# A minibinder against a conserved domain protein from Pseudomonadota

The target is a conserved domain protein from Pseudomonadota.

Target sequence: MNGKQKEFLAKSGINLTDGLIYFSENERLYEKYLFRFLEEPTFPELFKAIEEDRREDARRAAHSLKGITATLGFTSLNTPVKAQEFDFKNGRWEEGNQYTDELKKEYARIISVLRAAKALEN

Starting binder sequence: MSLDEVFKELKKLAQEDKDNDISSPDSPAHQFARKLLKNAKTEKDRKKAEKAFDLYFKLLRSND

Predicted starting complex, target first:
Amino acid sequence: MNGKQKEFLAKSGINLTDGLIYFSENERLYEKYLFRFLEEPTFPELFKAIEEDRREDARRAAHSLKGITATLGFTSLNTPVKAQEFDFKNGRWEEGNQYTDELKKEYARIISVLRAAKALEN
Amino acid sequence: MSLDEVFKELKKLAQEDKDNDISSPDSPAHQFARKLLKNAKTEKDRKKAEKAFDLYFKLLRSND
Repeated sequence: MNGKQKEFLAKSGINLTDGLIYFSENERLYEKYLFRFLEEPTFPELFKAIEEDRREDARRAAHSLKGITATLGFTSLNTPVKAQEFDFKNGRWEEGNQYTDELKKEYARIISVLRAAKALEN
Repeated sequence: MSLDEVFKELKKLAQEDKDNDISSPDSPAHQFARKLLKNAKTEKDRKKAEKAFDLYFKLLRSND
């Protein structure tokens, strides 16, 4: 990952410091999983489960995404998905669903950020 | 530690994380994978640690 990509990602709200910590400062491996997120199915699965009122599937997906987004440094996704998972696991379906539009917006934004950062590869 | 032993330990830790409602980055399973990467001294060790991270991310998605 070059300096322009790092600057763009950081300015876009991705916590590169935490991401590198969780990959033991192995930048090559962090970059691999950072960009593999473009193919991560679990947010689409979360949104589908919510749409279909599959409440336990949604809770499990949110729990997985809490871990994934924290590890990769996606703070803007981690904060609302953690709150959503907490509500879902405590039986507060409607409250947890208040985060869904924010999550859809931030997921689309993060995907666009990652695509733009990949295009900065020299 | 052999790759088979790494996978067995990681699966065990990931199941324990699930049983305790823990998800990364504070999890013992994640810490195990990080230690493999941190302690890697050869390219063979690094590739083993990378395979451990591949499995770890798959296990994050696993729901039983």

All structures and binding outcomes here are computed predictions, untested by experiment.

## The binder's tail and third helix

Round 1 mutates asparagine 63 to aspartate in the starting binder, which serves as the template until a variant outperforms it. The variant's predicted affinity for the target is roughly maintained. In the binder's C-terminal tail, Asn63 only grazes the target's Arg60, and Asp63 makes no lasting contact. Placing an acid near an arginine does not guarantee a salt bridge, and the mutation is not kept.

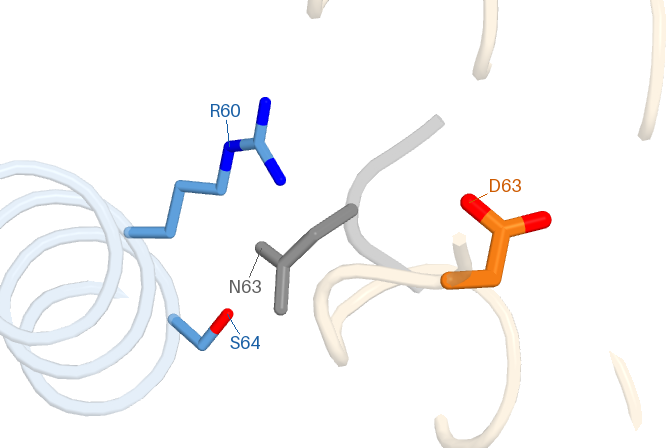
Asparagine 63 to aspartate, with the old side chain in gray, the new one in orange and the target's Arg60 and Ser64 in blue. Only one of the repeated predictions is pictured each time, with dashes for its possible hydrogen bonds; a bond that most other predictions lack is treated as absent in the text.

Round 2 mutates phenylalanine 57 to alanine. According to the structural model, this greatly decreases binding. From the binder's third helix, Phe57 rests against the target's Phe23, Tyr33 and Thr71, whereas alanine reaches only Tyr33. The binder's His30 also loses its packing against the target's Tyr22. A methyl group probably leaves much of this aromatic surface uncovered.

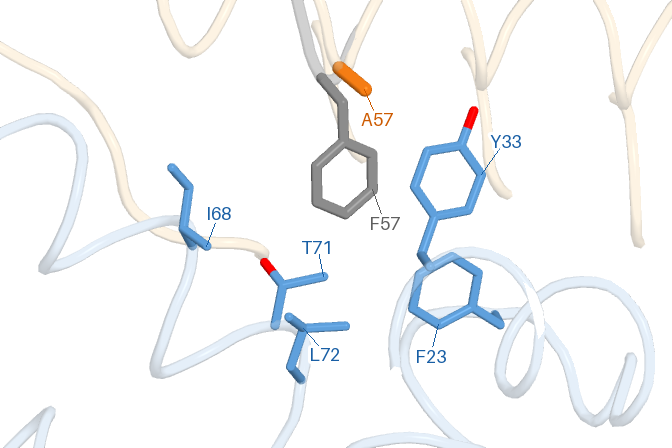
Phenylalanine 57 to alanine, beside the target's Phe23, Tyr33, Ile68, Thr71 and Leu72.

## Around the target's Tyr22, Phe23 and Tyr33

Round 3 combines serine 24 to methionine with proline 25 to phenylalanine, in the loop before the binder's second helix. The variant shows much poorer predicted binding. Methionine touches the target's Tyr22, Gly67 and Ala70 but lacks serine's hydrogen bond to Thr71. Phenylalanine keeps proline's contact with the target's Tyr22 and loses Ala70. The binder's Asp21 also loses its hydrogen bond to the target's His63. The loop may be disturbed, though neither mutation can be singled out.

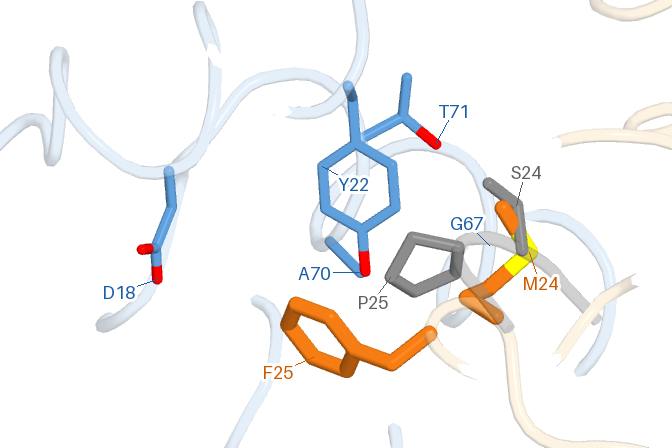
Serine 24 to methionine and proline 25 to phenylalanine, with the target's Tyr22, Gly67, Ala70 and Thr71.

Round 4 models histidine 30 to tyrosine with aspartate 54 to glutamine, and the pair appears to impair binding severely. In the second helix, tyrosine reproduces histidine's packing against the target's Tyr22 and its hydrogen bond to that residue's backbone. In the third, Asp54 forms salt bridges with the target's Lys32 and Arg36 and hydrogen bonds with Tyr33, while neutral glutamine merely brushes Tyr33 and Arg36. Losing this network is the likelier cause, although the round does not isolate it.

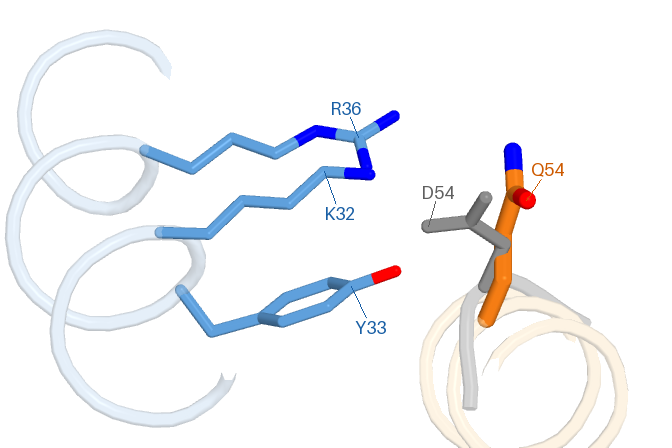
Aspartate 54 to glutamine, beside the target's Lys32, Tyr33 and Arg36.

Round 5 mutates leucine 37 to glycine, and the variant's predicted affinity decreases. Leucine reaches from the second helix to the target's Phe23, Ser24, Asn26 and Leu29; glycine scarcely meets Ser24. Contacts shift elsewhere, with the binder's Glu43 gaining a salt bridge to the target's Arg28 and the binder's Asp21 losing its partners. Lost nonpolar packing and glycine's weak tendency to form helices may both contribute.

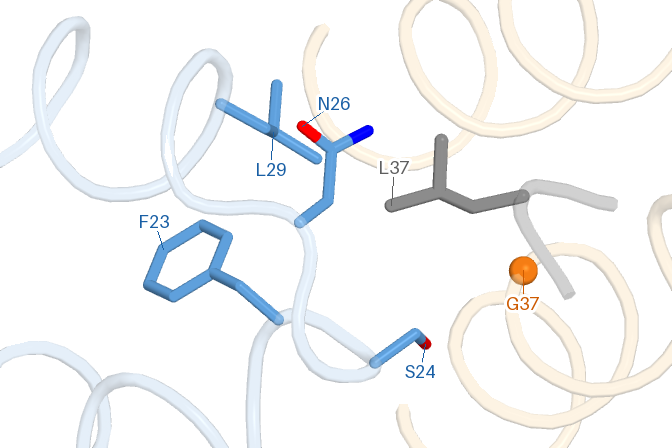
Leucine 37 to glycine, with the target's Phe23, Ser24, Asn26 and Leu29.

Round 6 mutates aspartate 54 to proline, which greatly decreases binding according to the model. The variant cannot be placed reliably on the target, so its contacts are unknown. Proline has no charge to offer the target's Lys32 and Arg36, and, lacking a backbone amide hydrogen, it may also distort the binder's third helix.

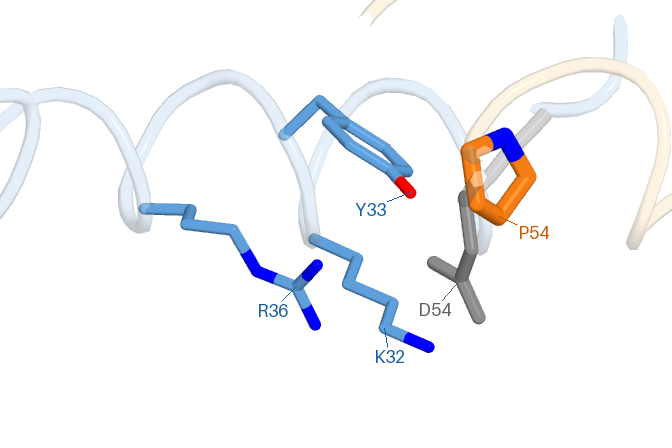
Aspartate 54 to proline, with the target's Lys32, Tyr33 and Arg36.

In round 7, the proline 25 to tryptophan variant shows much poorer predicted binding. Proline sits against the target's Tyr22 and Ala70, while tryptophan leaves Ala70 and spreads over Asp18, Ile21 and Tyr22. Since this mutation comes alone, it suggests that proline's compact fit, or its restraint of the loop backbone, is worth more than a larger surface.

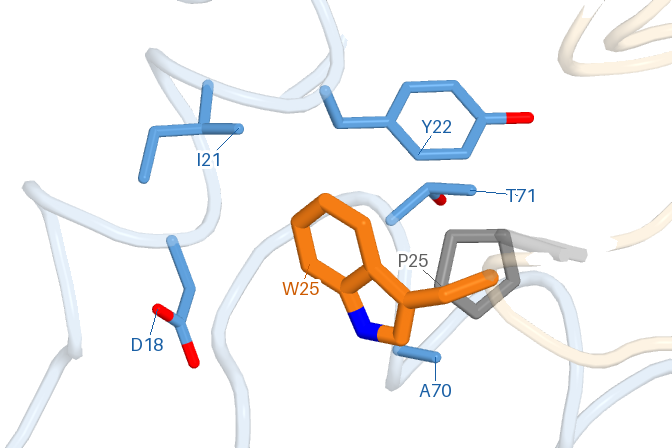
Proline 25 to tryptophan, near the target's Asp18, Ile21, Tyr22 and Ala70.

Round 8 models arginine 34 to leucine with arginine 61 to histidine, which together appear to leave binding essentially unaffected. Arg34, in the binder's second helix, lies against the target's Ile21 and Tyr22 and makes backbone-mediated hydrogen bonds with Ile21 and Ser24. Leucine instead touches the target's Phe23 and Ser24. In the third helix, histidine replaces a salt bridge to the target's Glu40 with a hydrogen bond and packing against Glu40 and Ile68. The mutations may each be neutral or may offset one another, and neither is kept.

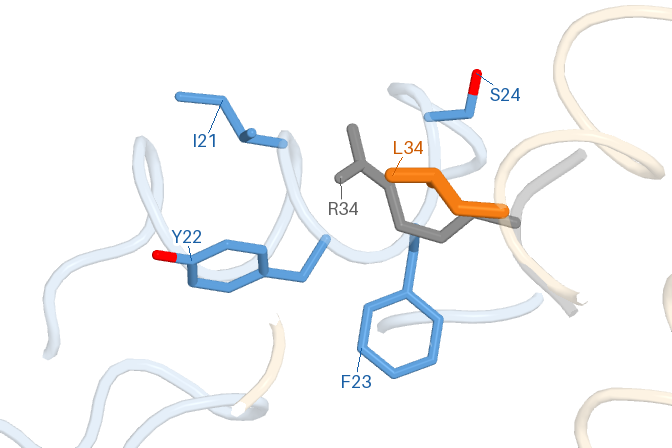
Arginine 34 to leucine, beside the target's Ile21, Tyr22, Phe23 and Ser24.

## The binder's loop and the target's His63

Round 9 pairs serine 24 to isoleucine with histidine 30 to valine, and predicted affinity decreases. Isoleucine contacts the target's Tyr22, Gly67, Ala70 and Thr71, and valine still meets Tyr22. However, the hydrogen bonds to the target's Thr71 and Tyr22 backbone disappear, as does the one from the binder's Asp21 to the target's His63. The added packing apparently does not compensate, nor does a new salt bridge from the binder's Glu50 to the target's Lys32.

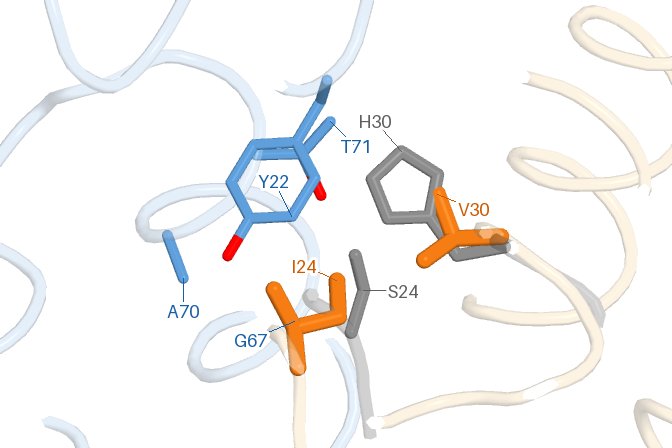
Serine 24 to isoleucine and histidine 30 to valine, with the target's Tyr22, Gly67, Ala70 and Thr71.

Round 10 mutates serine 23 to tryptophan. According to the structural model, this decreases binding. The small serine nestles against the target's His63, whereas tryptophan leans on Lys66, and the binder's Asp21 again loses its hydrogen bond to the target's His63. The bulky ring may keep the loop from settling beside that histidine.

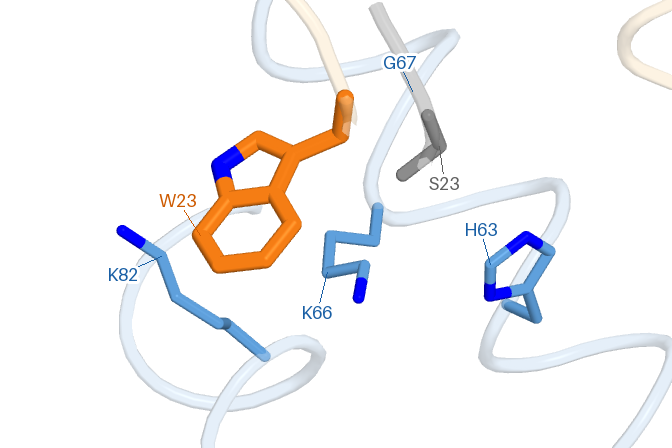
Serine 23 to tryptophan, near the target's His63, Lys66, Gly67 and Lys82.

## The binder's helices over the target's Phe23 and Leu29

In round 11, the variant carrying arginine 34 to isoleucine and phenylalanine 57 to arginine shows poorer predicted binding. Isoleucine gives up the original hydrogen bonds and touches the target's Phe23 and Ser24, as leucine does in round 8. The binder's Arg57 still lies along the target's Phe23 and Tyr33 and adds a hydrogen bond to Thr71, but the binder's Leu37 and Glu50 lose packing. Arginine is plausibly an imperfect substitute for a nonpolar ring, though either mutation could contribute.

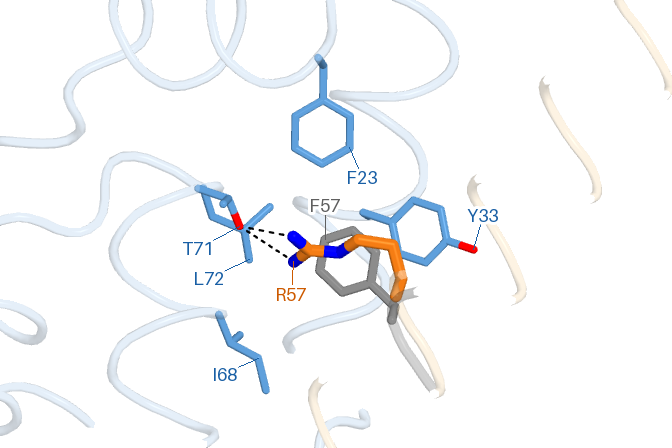
Phenylalanine 57 to arginine, beside the target's Phe23, Tyr33, Ile68 and Thr71.

Round 12 models proline 25 to arginine with leucine 37 to tyrosine, and the combination appears to impair binding severely. Arginine gains a salt bridge to the target's Asp18 and a backbone hydrogen bond with Tyr22, but leaves Ala70. Tyrosine hydrogen-bonds to the target's Asn26 while losing leucine's contacts with Phe23 and Leu29. At both sites, new polar bonds seem a poor exchange for a close nonpolar fit.

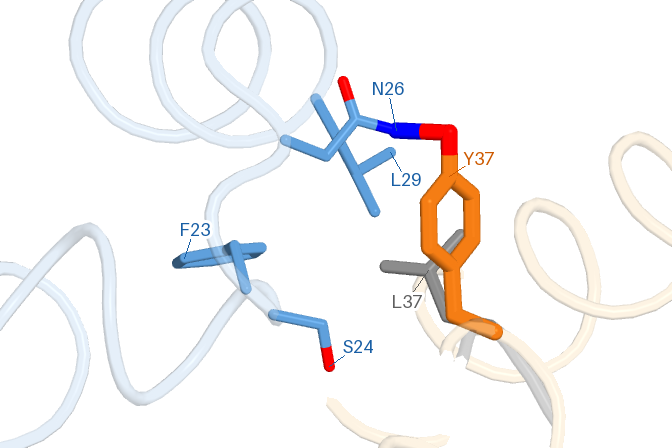
Leucine 37 to tyrosine, with the target's Phe23, Ser24, Asn26 and Leu29.

Round 13 combines serine 24 to threonine with arginine 34 to tyrosine, and predicted affinity is roughly maintained. Threonine's hydroxyl preserves the hydrogen bond to the target's Thr71, and the residue also meets Tyr22. Tyrosine loses arginine's hydrogen bonds and touches only the target's Ser24, while the binder's Asp21 gains a salt bridge to the target's Lys66. The arginine seems dispensable in this pairing, but the template stays unchanged.

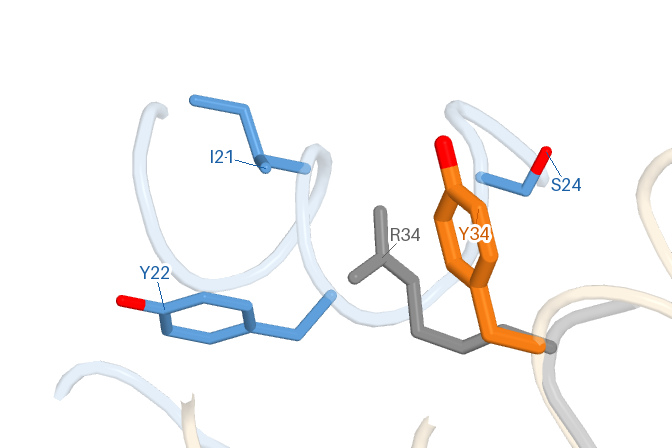
Arginine 34 to tyrosine, beside the target's Ile21, Tyr22 and Ser24.

Round 14 mutates leucine 37 to phenylalanine, which decreases binding in the structural model. The ring retains the target's Ser24 and Leu29 but loses Phe23 and Asn26. Taken with the glycine and tyrosine variants, this suggests that the site favors leucine's size and branched shape over simple hydrophobicity.

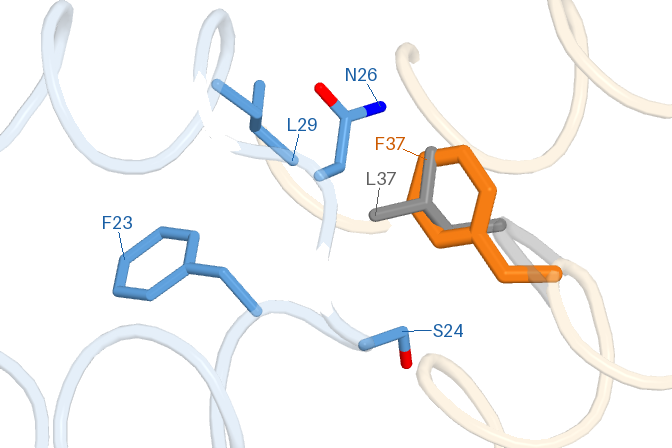
Leucine 37 to phenylalanine, near the target's Phe23, Ser24, Asn26 and Leu29.

In round 15, the phenylalanine 53 to threonine variant shows poorer predicted binding. From the binder's third helix, Phe53 spans the target's Phe23, Leu29 and Tyr33, while threonine reaches only Tyr33. In the binder's second helix, His30 loses its hydrogen bond and Leu37 some of its packing, so the ring may also help to seat that helix.

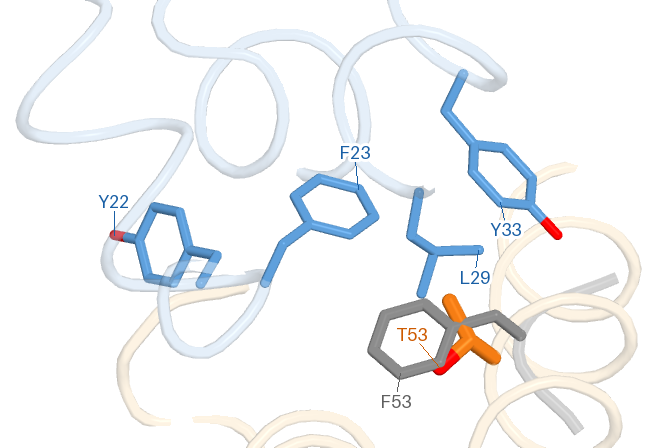
Phenylalanine 53 to threonine, with the target's Tyr22, Phe23, Leu29 and Tyr33.

## The binder's loop, tail and second helix

Round 16 models lysine 18 to glycine with aspartate 64 to asparagine, and the pair appears to enhance binding. Loop position 18 has no stable target contact before or after, and asparagine gives up the tail's salt bridge to the target's Arg60 without a steady replacement.

The gains lie elsewhere. The binder's Asp21 leaves the target's Lys89 and the like-charged Glu85 and forms a salt bridge with Lys66. The binder's Ser23 hydrogen-bonds to that same lysine, and its Glu50 pairs with the target's Lys32. Glycine's flexibility might let the loop resettle, but neither mutation can be credited alone. Both are carried forward in the new template.

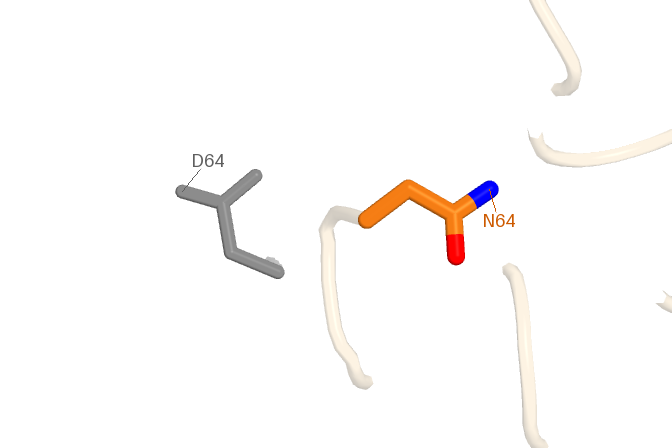
Aspartate 64 to asparagine, with the old binder overlaid on the new pose and no target residue near enough to draw.

Round 17 mutates arginine 34 to tryptophan in this template, and predicted affinity falls sharply. Tryptophan keeps the hydrogen bond to the backbone of the target's Ile21 and touches Tyr22 and Ser24, but loses the Ile21 packing and the Ser24 hydrogen bond. The binder's Asp21 and Ser23 also lose their bonds to the target's His63 and Lys66, respectively. Since leucine and tyrosine are tolerated in earlier pairings, the still larger indole may be shifting the binder. The mutation is discarded.

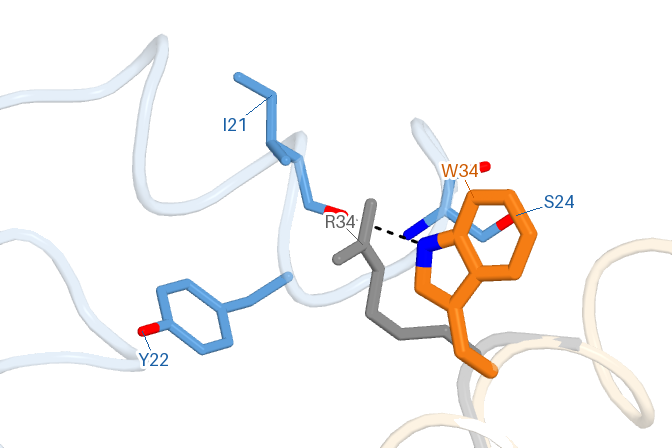
Arginine 34 to tryptophan, beside the target's Ile21, Tyr22 and Ser24.

Round 18 mutates serine 24 to asparagine. According to the structural model, this increases binding. In the current template the serine no longer holds a steady target contact, and neither does asparagine. The binder's Asn64 comes to rest against the target's Arg60, while the binder's Asn63 loses a hydrogen bond to that residue's backbone and the loop loses contacts with the target's Lys66. These changes do not explain the gain. Asn24 joins the template.

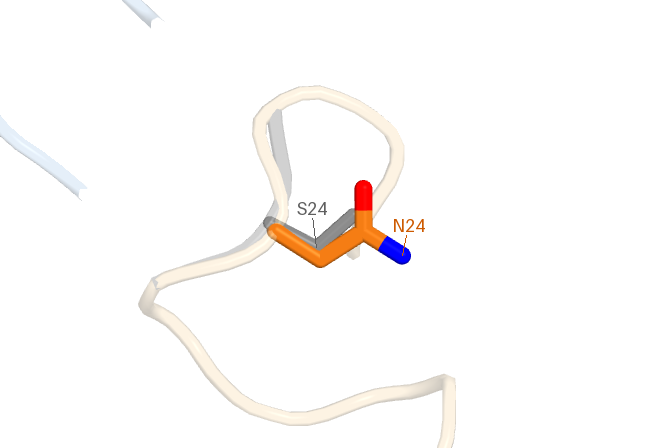
Serine 24 to asparagine, with no target residue close enough to be shown.

In round 19, the variant with aspartate 19 to proline and histidine 30 to valine shows much poorer predicted binding. Loop position 19 makes no lasting target contact in either form. Valine stays against the target's Tyr22 but cannot make histidine's hydrogen bond to its backbone, and the binder's Pro25 loses the target's Ala70. The missing bond, a stiffened loop or both may outweigh new contacts along the third helix. Neither mutation is kept.

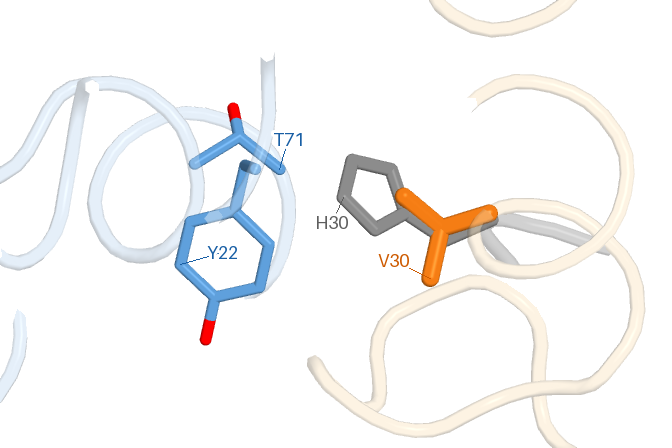
Histidine 30 to valine, with the target's Tyr22 and Thr71.

## The interface as a whole

The best design is the template from round 18, predicted to bind far better than the starting binder. It carries lysine 18 to glycine, serine 24 to asparagine and aspartate 64 to asparagine.

Final binder sequence: MSLDEVFKELKKLAQEDGDNDISNPDSPAHQFARKLLKNAKTEKDRKKAEKAFDLYFKLLRSNN

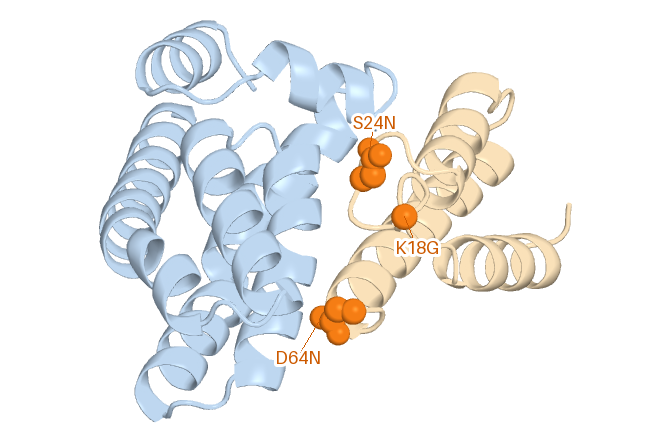
The final complex, with the target in pale blue, the binder in pale orange and the side chains that differ from the start as orange spheres.

The predictions favor a nonpolar center in which the binder's Leu37, Phe53 and Phe57 together cover the target's Phe23, Leu29 and Tyr33. Shrinking any of these binder residues is unfavorable, as is an aromatic ring at position 37. Beside them, the predictions favor an acidic side chain at binder position 54, where aspartate engages the target's Tyr33 and Arg36 and proline should be avoided.

Around the target's Tyr22, they favor a compact proline at binder position 25 and probably histidine at 30, although that histidine is never mutated alone. The binder's Ser23 seems best kept small beside the target's His63. Binder positions 34 and 61 accept some substitutions in combination, but tryptophan is disfavored at 23, 25 and 34.

At the edges, the predictions favor the binder's Gly18 and Asn64 together, with Asn64 contacting the target's Arg59, Arg60, His63 and Ser64 in the final model. At binder position 24 they favor a modest polar side chain such as asparagine. Overall, they favor preserving the fit of the helices and making small adjustments in the loop and tail.